# Mutating a helical minibinder against dephospho-CoA kinase

The starting design was an 89-residue helical minibinder set against dephospho-CoA kinase from Nostoc sp.

Target sequence: MTQRIIGLTGGIATGKTTVANYLASAHNLPIFDADIYARDAVSLGSPILDAIARRYGKEILLPDGSLNRPKLGEMIFQNQDQRHWVESLIHPYVRDRFLKAIAESTSPILVLVIPLLIEVQMTNLVTEIWVVICSESQQLQRLMERNHLTLEQAQARINSQLSLKEKAAIADVVLDNSSSLDALLKQVDIALNFEL

Starting binder sequence: MTRAEGERLFDRVIEHHSGRLRHRLEMGRKGKRPLTPAEQAFAERRLEILEAAAGASREERWALLQRFFAERPIGASALEVMRRAYEAR

The two are predicted to dock like this:
């Protein structure tokens, strides 16, 4: 009767989406995504959006009343107290959505995709921590190409998270995406068959 | 990595896994997500290893963490990271 609740995380640009898509398509596992829940938290009509609009004014809203996410990011980017305040509204909502998904699911295996799983201290939601890694040069190259960033800009974004070494050290499963896709997916299949 | 950085990584890893095991045991004790007796005994033994590691000498701590990670043979790179931390100068 022990349900497996996989917390899938990793570093920026390491390939978490590739793993999540494979788990959904090849293994028919239910996938629950922190980024979707975070967007829902600030959707039109939510109490959280109302609170953000009260603090930052109507300039934070688009014409249709929804949140201007790039503008909010700009306003809070260099202000730690404002980032903490916004996070204090969103993180509990995301945690509650995960708890509801876990409680309602009958699947023996669930996948929670949480990019900042360790940083935001949600590891107690999951039974297994799966970390996707790749080489540092691959991570930098992918981020620079994807977002048209300089090396310095890409490095700063990577440094805003815990290092891949630190994440790997606390992981239950490390999925190495430094070589071929086939090698990565073989690791996923092995990890799913592993009895804990 | 420096010796000081390695020591901090050891402390962080021990605290992280200990915290997760304590939480899991408490949830089971409260009747939330119950543990079978075998699962409880396994979790308690793993927590004992980490609690011993937290108070141990550097060499003893490393040996205990090798045992801890070896019980779950997944993630060879995690053990390698801790080996480098142990060997840091």
């Amino acid at each position: 009767m022990t349900q497996r609740i996989i917390g899938l995380t990793g570093g920026i640009a390491t390939g978490k989406t590739t793993v999540a898509n494979y788990l959904a398509s090849a293994h028919n596992l239910p996938i629950f995504d922190a980024d979707i829940y975070a967007r829902d938290a600030v959707s039109l009509g939510s109490p959280i959006l109302d609170a953000i609009a009260r603090r930052y004014g109507k300039e934070i809203l688009l014409p249709d009343g929804s949140l201007n996410r790039p503008k909010l990011g700009e306003m809070i980017f260099q202000n730690q107290d404002q980032r903490h305040w916004v996070e204090s509204l969103i993180h509990p909502y995301v945690r509650d959505r995960f708890l509801k998904a876990i409680a309602e699911s009958t699947s023996p295996i669930l996948v929670l995709v949480i990019p900042l799983l360790i940083e935001v201290q949600m590891t107690n939601l999951v039974t297994e921590i799966w970390v996707v890694i790749c080489s540092e040069s691959q991570q930098l190259q992918r981020l620079m190409e994807r977002n048209h960033l300089t090396l310095e800009q890409a490095q700063a974004r990577i440094n805003s998270q815990l290092s891949l070494k630190e994440k790997a050290a606390i992981a239950d499963v490390v999925l190495d995406n430094s070589s071929s896709l086939d090698a990565l997916l073989k690791q996923v299949d092995i990890a799913l068959n592993f009895e804990l | 990595m420096t010796r000081a950085e390695g020591e901090r990584l050891f402390d962080r890893v021990i605290e992280h896994h200990s915290g997760r095991l304590r939480h899991r045991l408490e949830m089971g004790r409260k009747g939330k997500r119950p543990l079978t007796p075998a699962e409880q005994a396994f979790a308690e033994r793993r927590l004992e290893i980490l609690e011993a590691a937290a108070g141990a000498s550097r060499e003893e701590r490393w040996a205990l963490l090798q045992r801890f990670f070896a019980e779950r043979p997944i993630g060879a790179s995690a053990l390698e990271v801790m080996r480098r931390a142990y060997e840091a100068r």

The binder's first helix lay across target Thr123, Asn124 and the helix bearing Glu166, Ala169 and Ile170. Its second helix reached target Thr2, while a later loop and the fourth helix met target Val173, Val174 and Phe194. All mutations were in the binder, and every structure and binding effect described here was computed, not measured.

## p.His23Phe/p.Phe69Tyr

His23 in helix 1 rested against target Asn124, and Phe69 in helix 3 grazed target Ala169. Predicted binding was stronger than for the starting design, and both mutations were kept. Phe23 still met Asn124, while Tyr69 and binder His17 gained hydrogen bonds to the Ala169 backbone. The added hydroxyl plausibly helped, although neither mutation was tested alone.

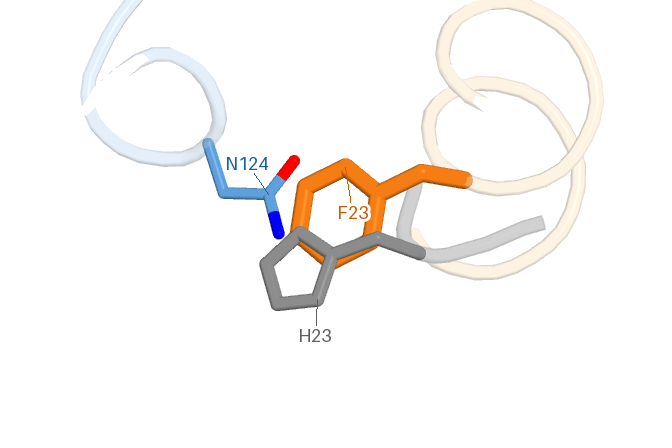
The p.His23Phe site beside target Asn124, with the old side chain gray, the new one orange and target residues blue. Only one of the repeated predictions is pictured each time, with dashes for its possible hydrogen bonds; some don't hold up in repeat predictions, and the text doesn't count them.

## p.Arg20Gly

Arg20 in helix 1 hydrogen-bonded to the backbone of target Thr123, Val126 and Thr127, touched Ile129 and formed a salt bridge with Asp172. Predicted affinity fell sharply relative to the best design so far. No reliable binding arrangement emerged, probably because glycine removed this whole network and may also have loosened the helix.

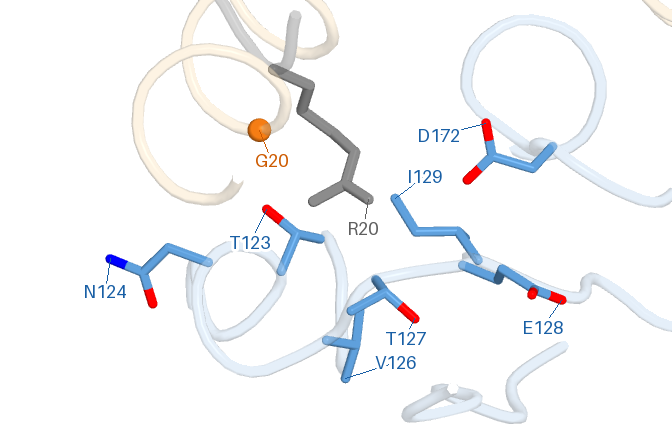
The p.Arg20Gly site with target Thr123, Val126, Thr127 and Asp172.

## p.His17Tyr/p.Ile74Asp

His17 in helix 1 bonded to the target's Ala169 backbone and touched Ile170; the loop residue Ile74 leaned on target Val173 and Val174. The pair was predicted to be strongly deleterious. The binder could not be placed with confidence. Tyrosine may have been too long, or aspartate's charge unwelcome beside the valines.

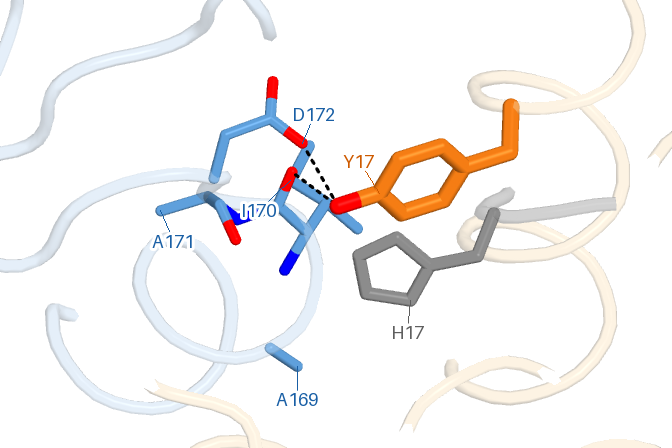
The p.His17Tyr site with target Ala169 and Ile170.

## p.His17Val/p.Arg20Leu

This mutant replaced both His17, the partner of target Ala169, and Arg20, the partner of the target's Thr123 region. Predicted binding was much weaker, and the docking geometry was uncertain. Aliphatic side chains cannot donate hydrogen bonds, which probably cost both attachments to the target backbone.

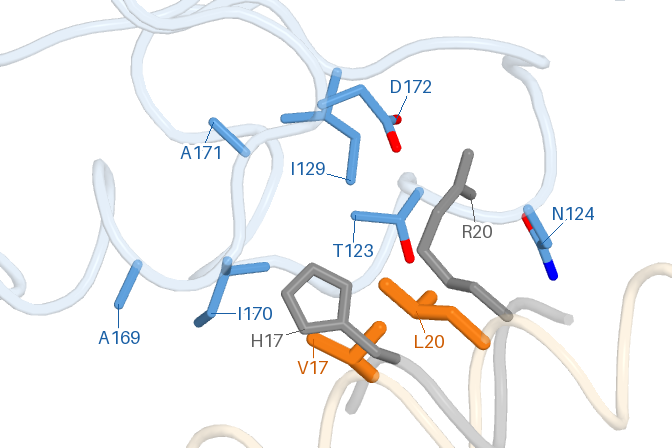
The p.His17Val/p.Arg20Leu sites with target Thr123, Ile129, Ala169 and Asp172.

## p.Arg20Asp/p.Tyr69Phe

Arg20 paired with target Asp172, and Tyr69 bonded to the target's Ala169 backbone. Changing both was computed to be highly unfavorable, yielding no dependable complex. Aspartate would bring negative charge toward Asp172, and phenylalanine lacks the hydroxyl, though losing arginine had alone been enough for a similar result.

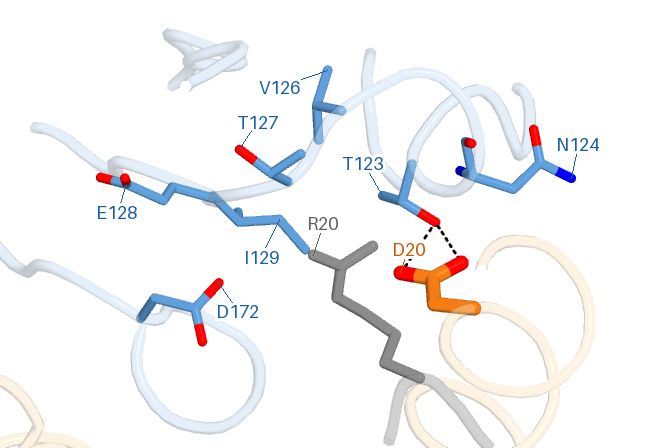
The p.Arg20Asp site with target Thr123, Ile129 and Asp172.

## p.Ala78Lys

Ala78 in helix 4 only brushed target Ala168 and Ala169. Predicted affinity decreased greatly with lysine, and the binder found no well-defined position. The long, charged side chain probably lacked room where the two proteins approached closely.

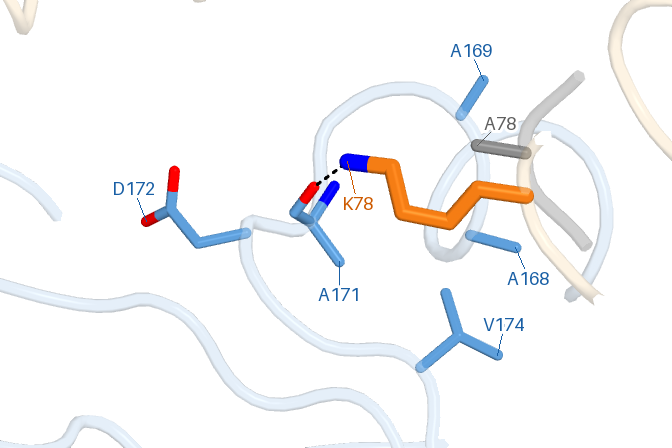
The p.Ala78Lys site with target Ala168 and Ala169.

## p.Ala38Arg/p.Ile74Ser

Ala38 in helix 2 scarcely reached target Leu196, while Ile74 lay against target Val173 and Val174. Predicted binding improved, making this the best design so far. Arg38 touched Leu196 and bonded to its backbone; Ser74 kept the Val173 contact and bonded to the Val174 backbone. Binder Arg33 also gained a backbone partner in target Leu125. These hydrogen bonds may together explain the gain.

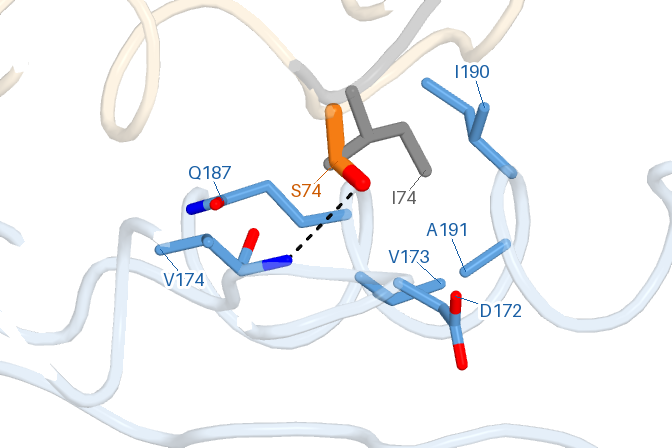
The p.Ile74Ser site with target Val173 and Val174.

## p.Arg20Glu/p.Arg72Met

Both arginines engaged target Asp172: Arg20 by a salt bridge, and the loop residue Arg72 through the backbone. Arg72 also paired with target Glu128 and touched Phe194. Predicted binding was greatly reduced. Glu20 made just a hydrogen bond to target Thr123, and Met72 merely touched Asp172. Trading two positive charges for a negative one probably suited this acidic patch poorly.

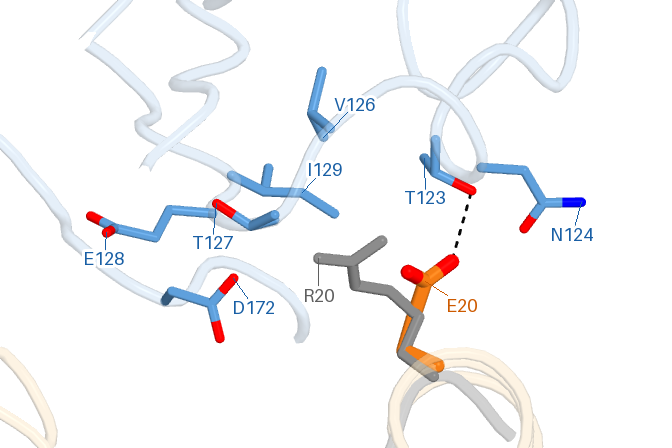
The p.Arg20Glu site with target Thr123, Glu128 and Asp172.

## p.Arg20His/p.Pro73Ala

Arg20 linked the target's Thr123 and Thr127 backbone to Asp172, and the loop residue Pro73 sat against target Phe194. This combination was predicted to be very deleterious. His20 bonded to the backbone of target Thr123 and Val126 but made no salt bridge, and Ala73 had no lasting contact. Histidine's shorter reach and the loss of proline's rigid ring could both have contributed.

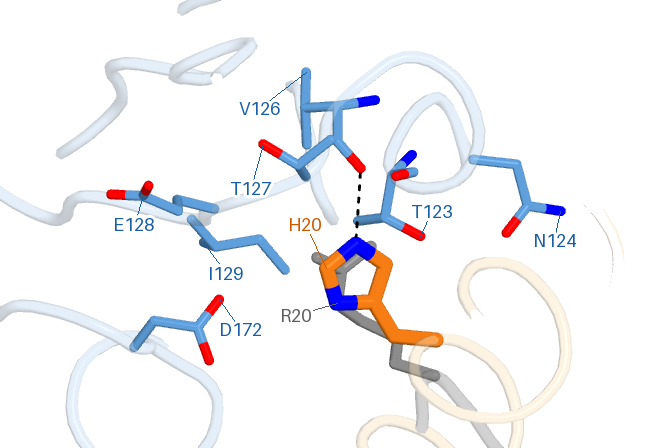
The p.Arg20His site with target Thr123, Val126 and Asp172.

## p.His16Phe/p.Arg38Glu

His16 in helix 1 and Arg38 touched target Ile170 and Leu196, respectively, each bonding to its partner's backbone. Predicted affinity decreased. Phe16 spread across target Thr123, Ile129 and Ile170 without a hydrogen bond, and Glu38 disengaged. The wider nonpolar contact apparently did not repay the lost polar ones.

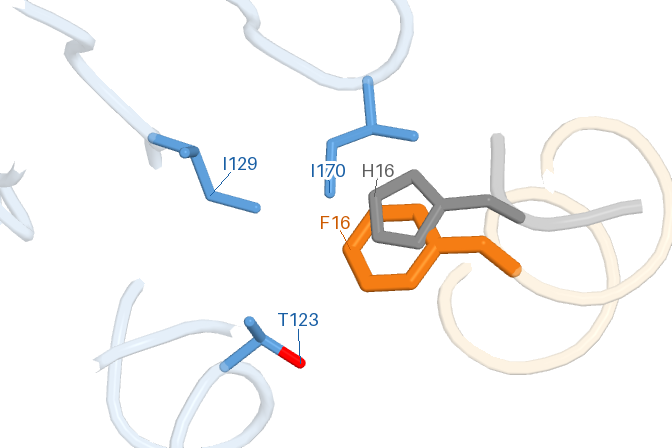
The p.His16Phe site with target Thr123, Ile129 and Ile170.

## p.Glu39Gln

Glu39 in helix 2 hydrogen-bonded to target Thr2 and touched Leu196. The amide was predicted to be beneficial and was carried forward. Gln39 kept the Thr2 bond, while binder Arg24 replaced Arg38 in bonding to the Leu196 backbone. Removing a negative charge near target Glu195 and the chain's end may have eased repulsion.

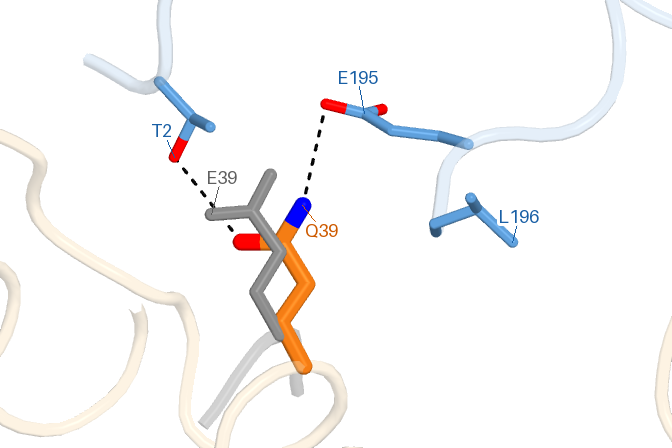
The p.Glu39Gln site with target Thr2, Glu195 and Leu196.

## p.Leu9Thr/p.Arg24Ile

In helix 1, Leu9 rested on target Glu166 and Arg24 reached the target's Leu196 backbone. Predicted binding was far weaker than for the best design so far. Thr9 lost steady contact, Ile24 touched target Thr127 instead, and binder His16 and Arg33 each lost a hydrogen bond. Shorter side chains at both ends may have unsettled the helix's fit.

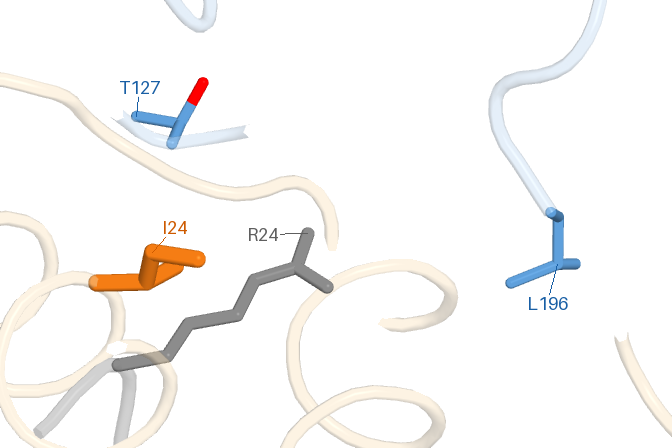
The p.Arg24Ile site with target Thr127 and Leu196.

## p.Arg33His/p.Val81Asp

The loop residue Arg33 bonded to the backbone of target Asn124 and Leu125, and Val81 in helix 4 touched target Lys165. The mutant was computed to be markedly unfavorable. His33 only skimmed target Ile5, probably lacking arginine's reach. Asp81 still touched Lys165 but gained no salt bridge in return.

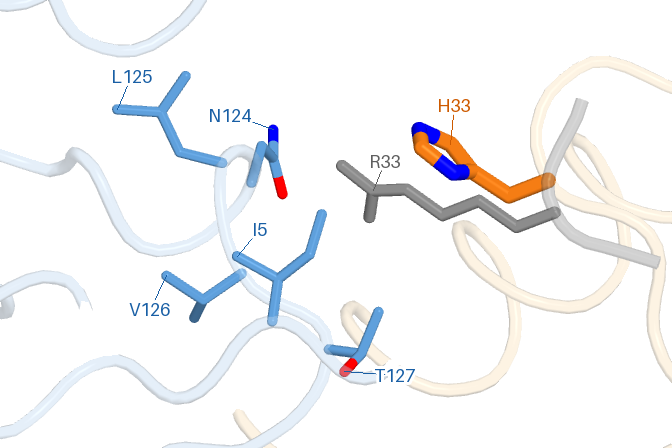
The p.Arg33His site with target Ile5, Asn124 and Leu125.

## p.Arg12Tyr

Arg12 in helix 1 lay along target Glu166 and formed a salt bridge with it. With tyrosine, predicted affinity dropped steeply. The ring met target Ile170 instead, and binder His16 and Arg33 each lost a hydrogen bond. The charge pair thus seemed to help hold the wider interface in register.

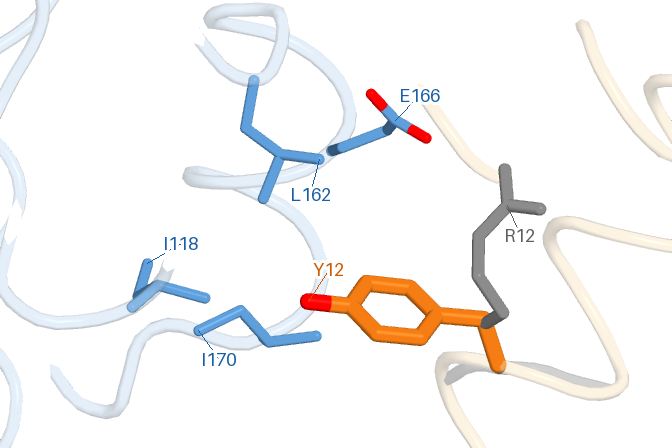
The p.Arg12Tyr site with target Glu166 and Ile170.

## p.Arg20Trp/p.Ala78Leu

Arg20 held its polar network around target Thr123 and Asp172, while Ala78 lightly touched target Ala168 and Ala169. Predicted binding was severely reduced, with no trustworthy placement. Tryptophan could hardly reproduce arginine's several bonds, and leucine, like lysine before it, may have been too large at position 78.

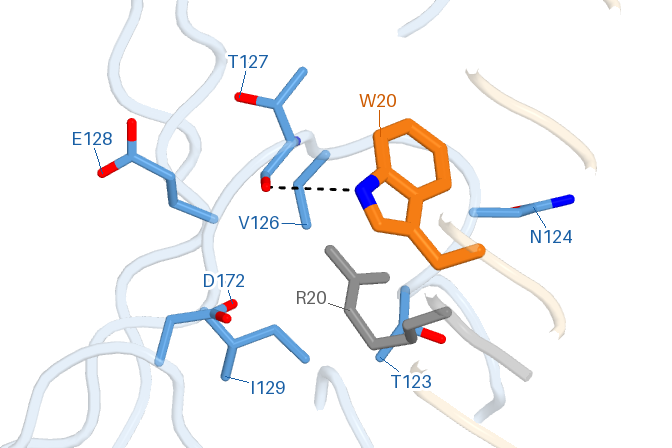
The p.Arg20Trp site with target Thr123, Ile129 and Asp172.

## p.Arg72Leu/p.Ser77Ala

Arg72 bonded to the target's Asp172 backbone and touched Phe194; Ser77 in helix 4 met target Val174. Predicted affinity increased, and both mutations were retained. Leu72 made only glancing contact with target Asp172 and Leu196. Ala77 stayed on Val174, now joined by binder Ser74, while Arg20 lost its salt bridge. These contacts do not readily explain the gain.

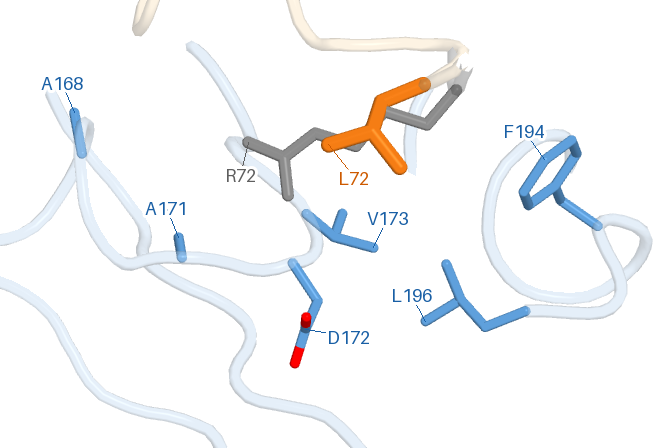
The p.Arg72Leu site with target Asp172, Phe194 and Leu196.

## p.Tyr69Phe/p.Ala77Ser

Tyr69 bonded to the target's Ala169 backbone, and Ala77 touched target Val174. Restoring the starting residues left predicted binding essentially unchanged, and neither reversion was adopted. Phe69 lost the hydrogen bond, Ser77 kept its contact, and binder Pro73 met target Ile190. Unless the effects cancelled, the earlier gains may have owed more to Phe23 and Leu72.

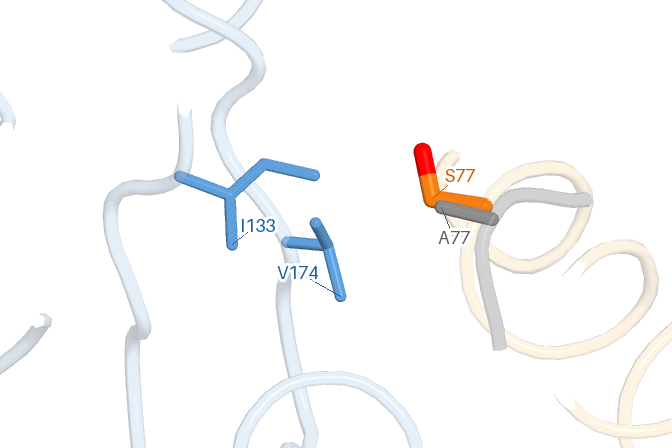
The p.Ala77Ser site with target Ile133 and Val174.

## The resulting design

The best design overall carried p.His23Phe/p.Ala38Arg/p.Glu39Gln/p.Phe69Tyr/p.Arg72Leu/p.Ile74Ser/p.Ser77Ala. Its interface was modelled with confidence, and predicted binding was far stronger than at the start.

Final binder sequence: MTRAEGERLFDRVIEHHSGRLRFRLEMGRKGKRPLTPRQQAFAERRLEILEAAAGASREERWALLQRFYAELPSGAAALEVMRRAYEAR

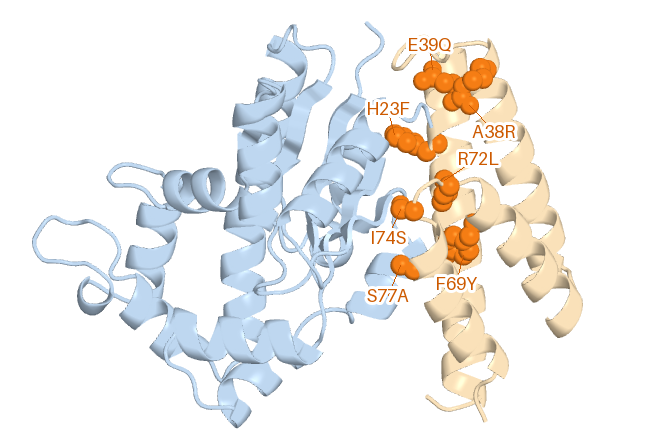
The final complex, with the target pale blue, the binder pale orange and the changed side chains as orange spheres.

## What the predictions favor

The predictions favored hydrogen bonds to the target's exposed backbone, supplied largely by helix 1. The clearest preferences were for binder Arg20, reaching target Thr123, Val126 and Thr127 even without its salt bridge, and for binder Arg12 opposite target Glu166. Evidence from paired mutations also supported the binder's His16, His17, Arg24 and Arg33 as polar partners, and Leu9 and Pro73 for packing.

Elsewhere in the binder, the models favored neutral Gln39 and a small Ala78, and accommodated Phe23, Arg38, Leu72 and Ser74. Positions 69 and 77 appeared more permissive. The changes to avoid were replacing Arg12 or Arg20, enlarging residue 78 and, less certainly, adding acidic side chains, since every mutant that did so had weaker predicted binding.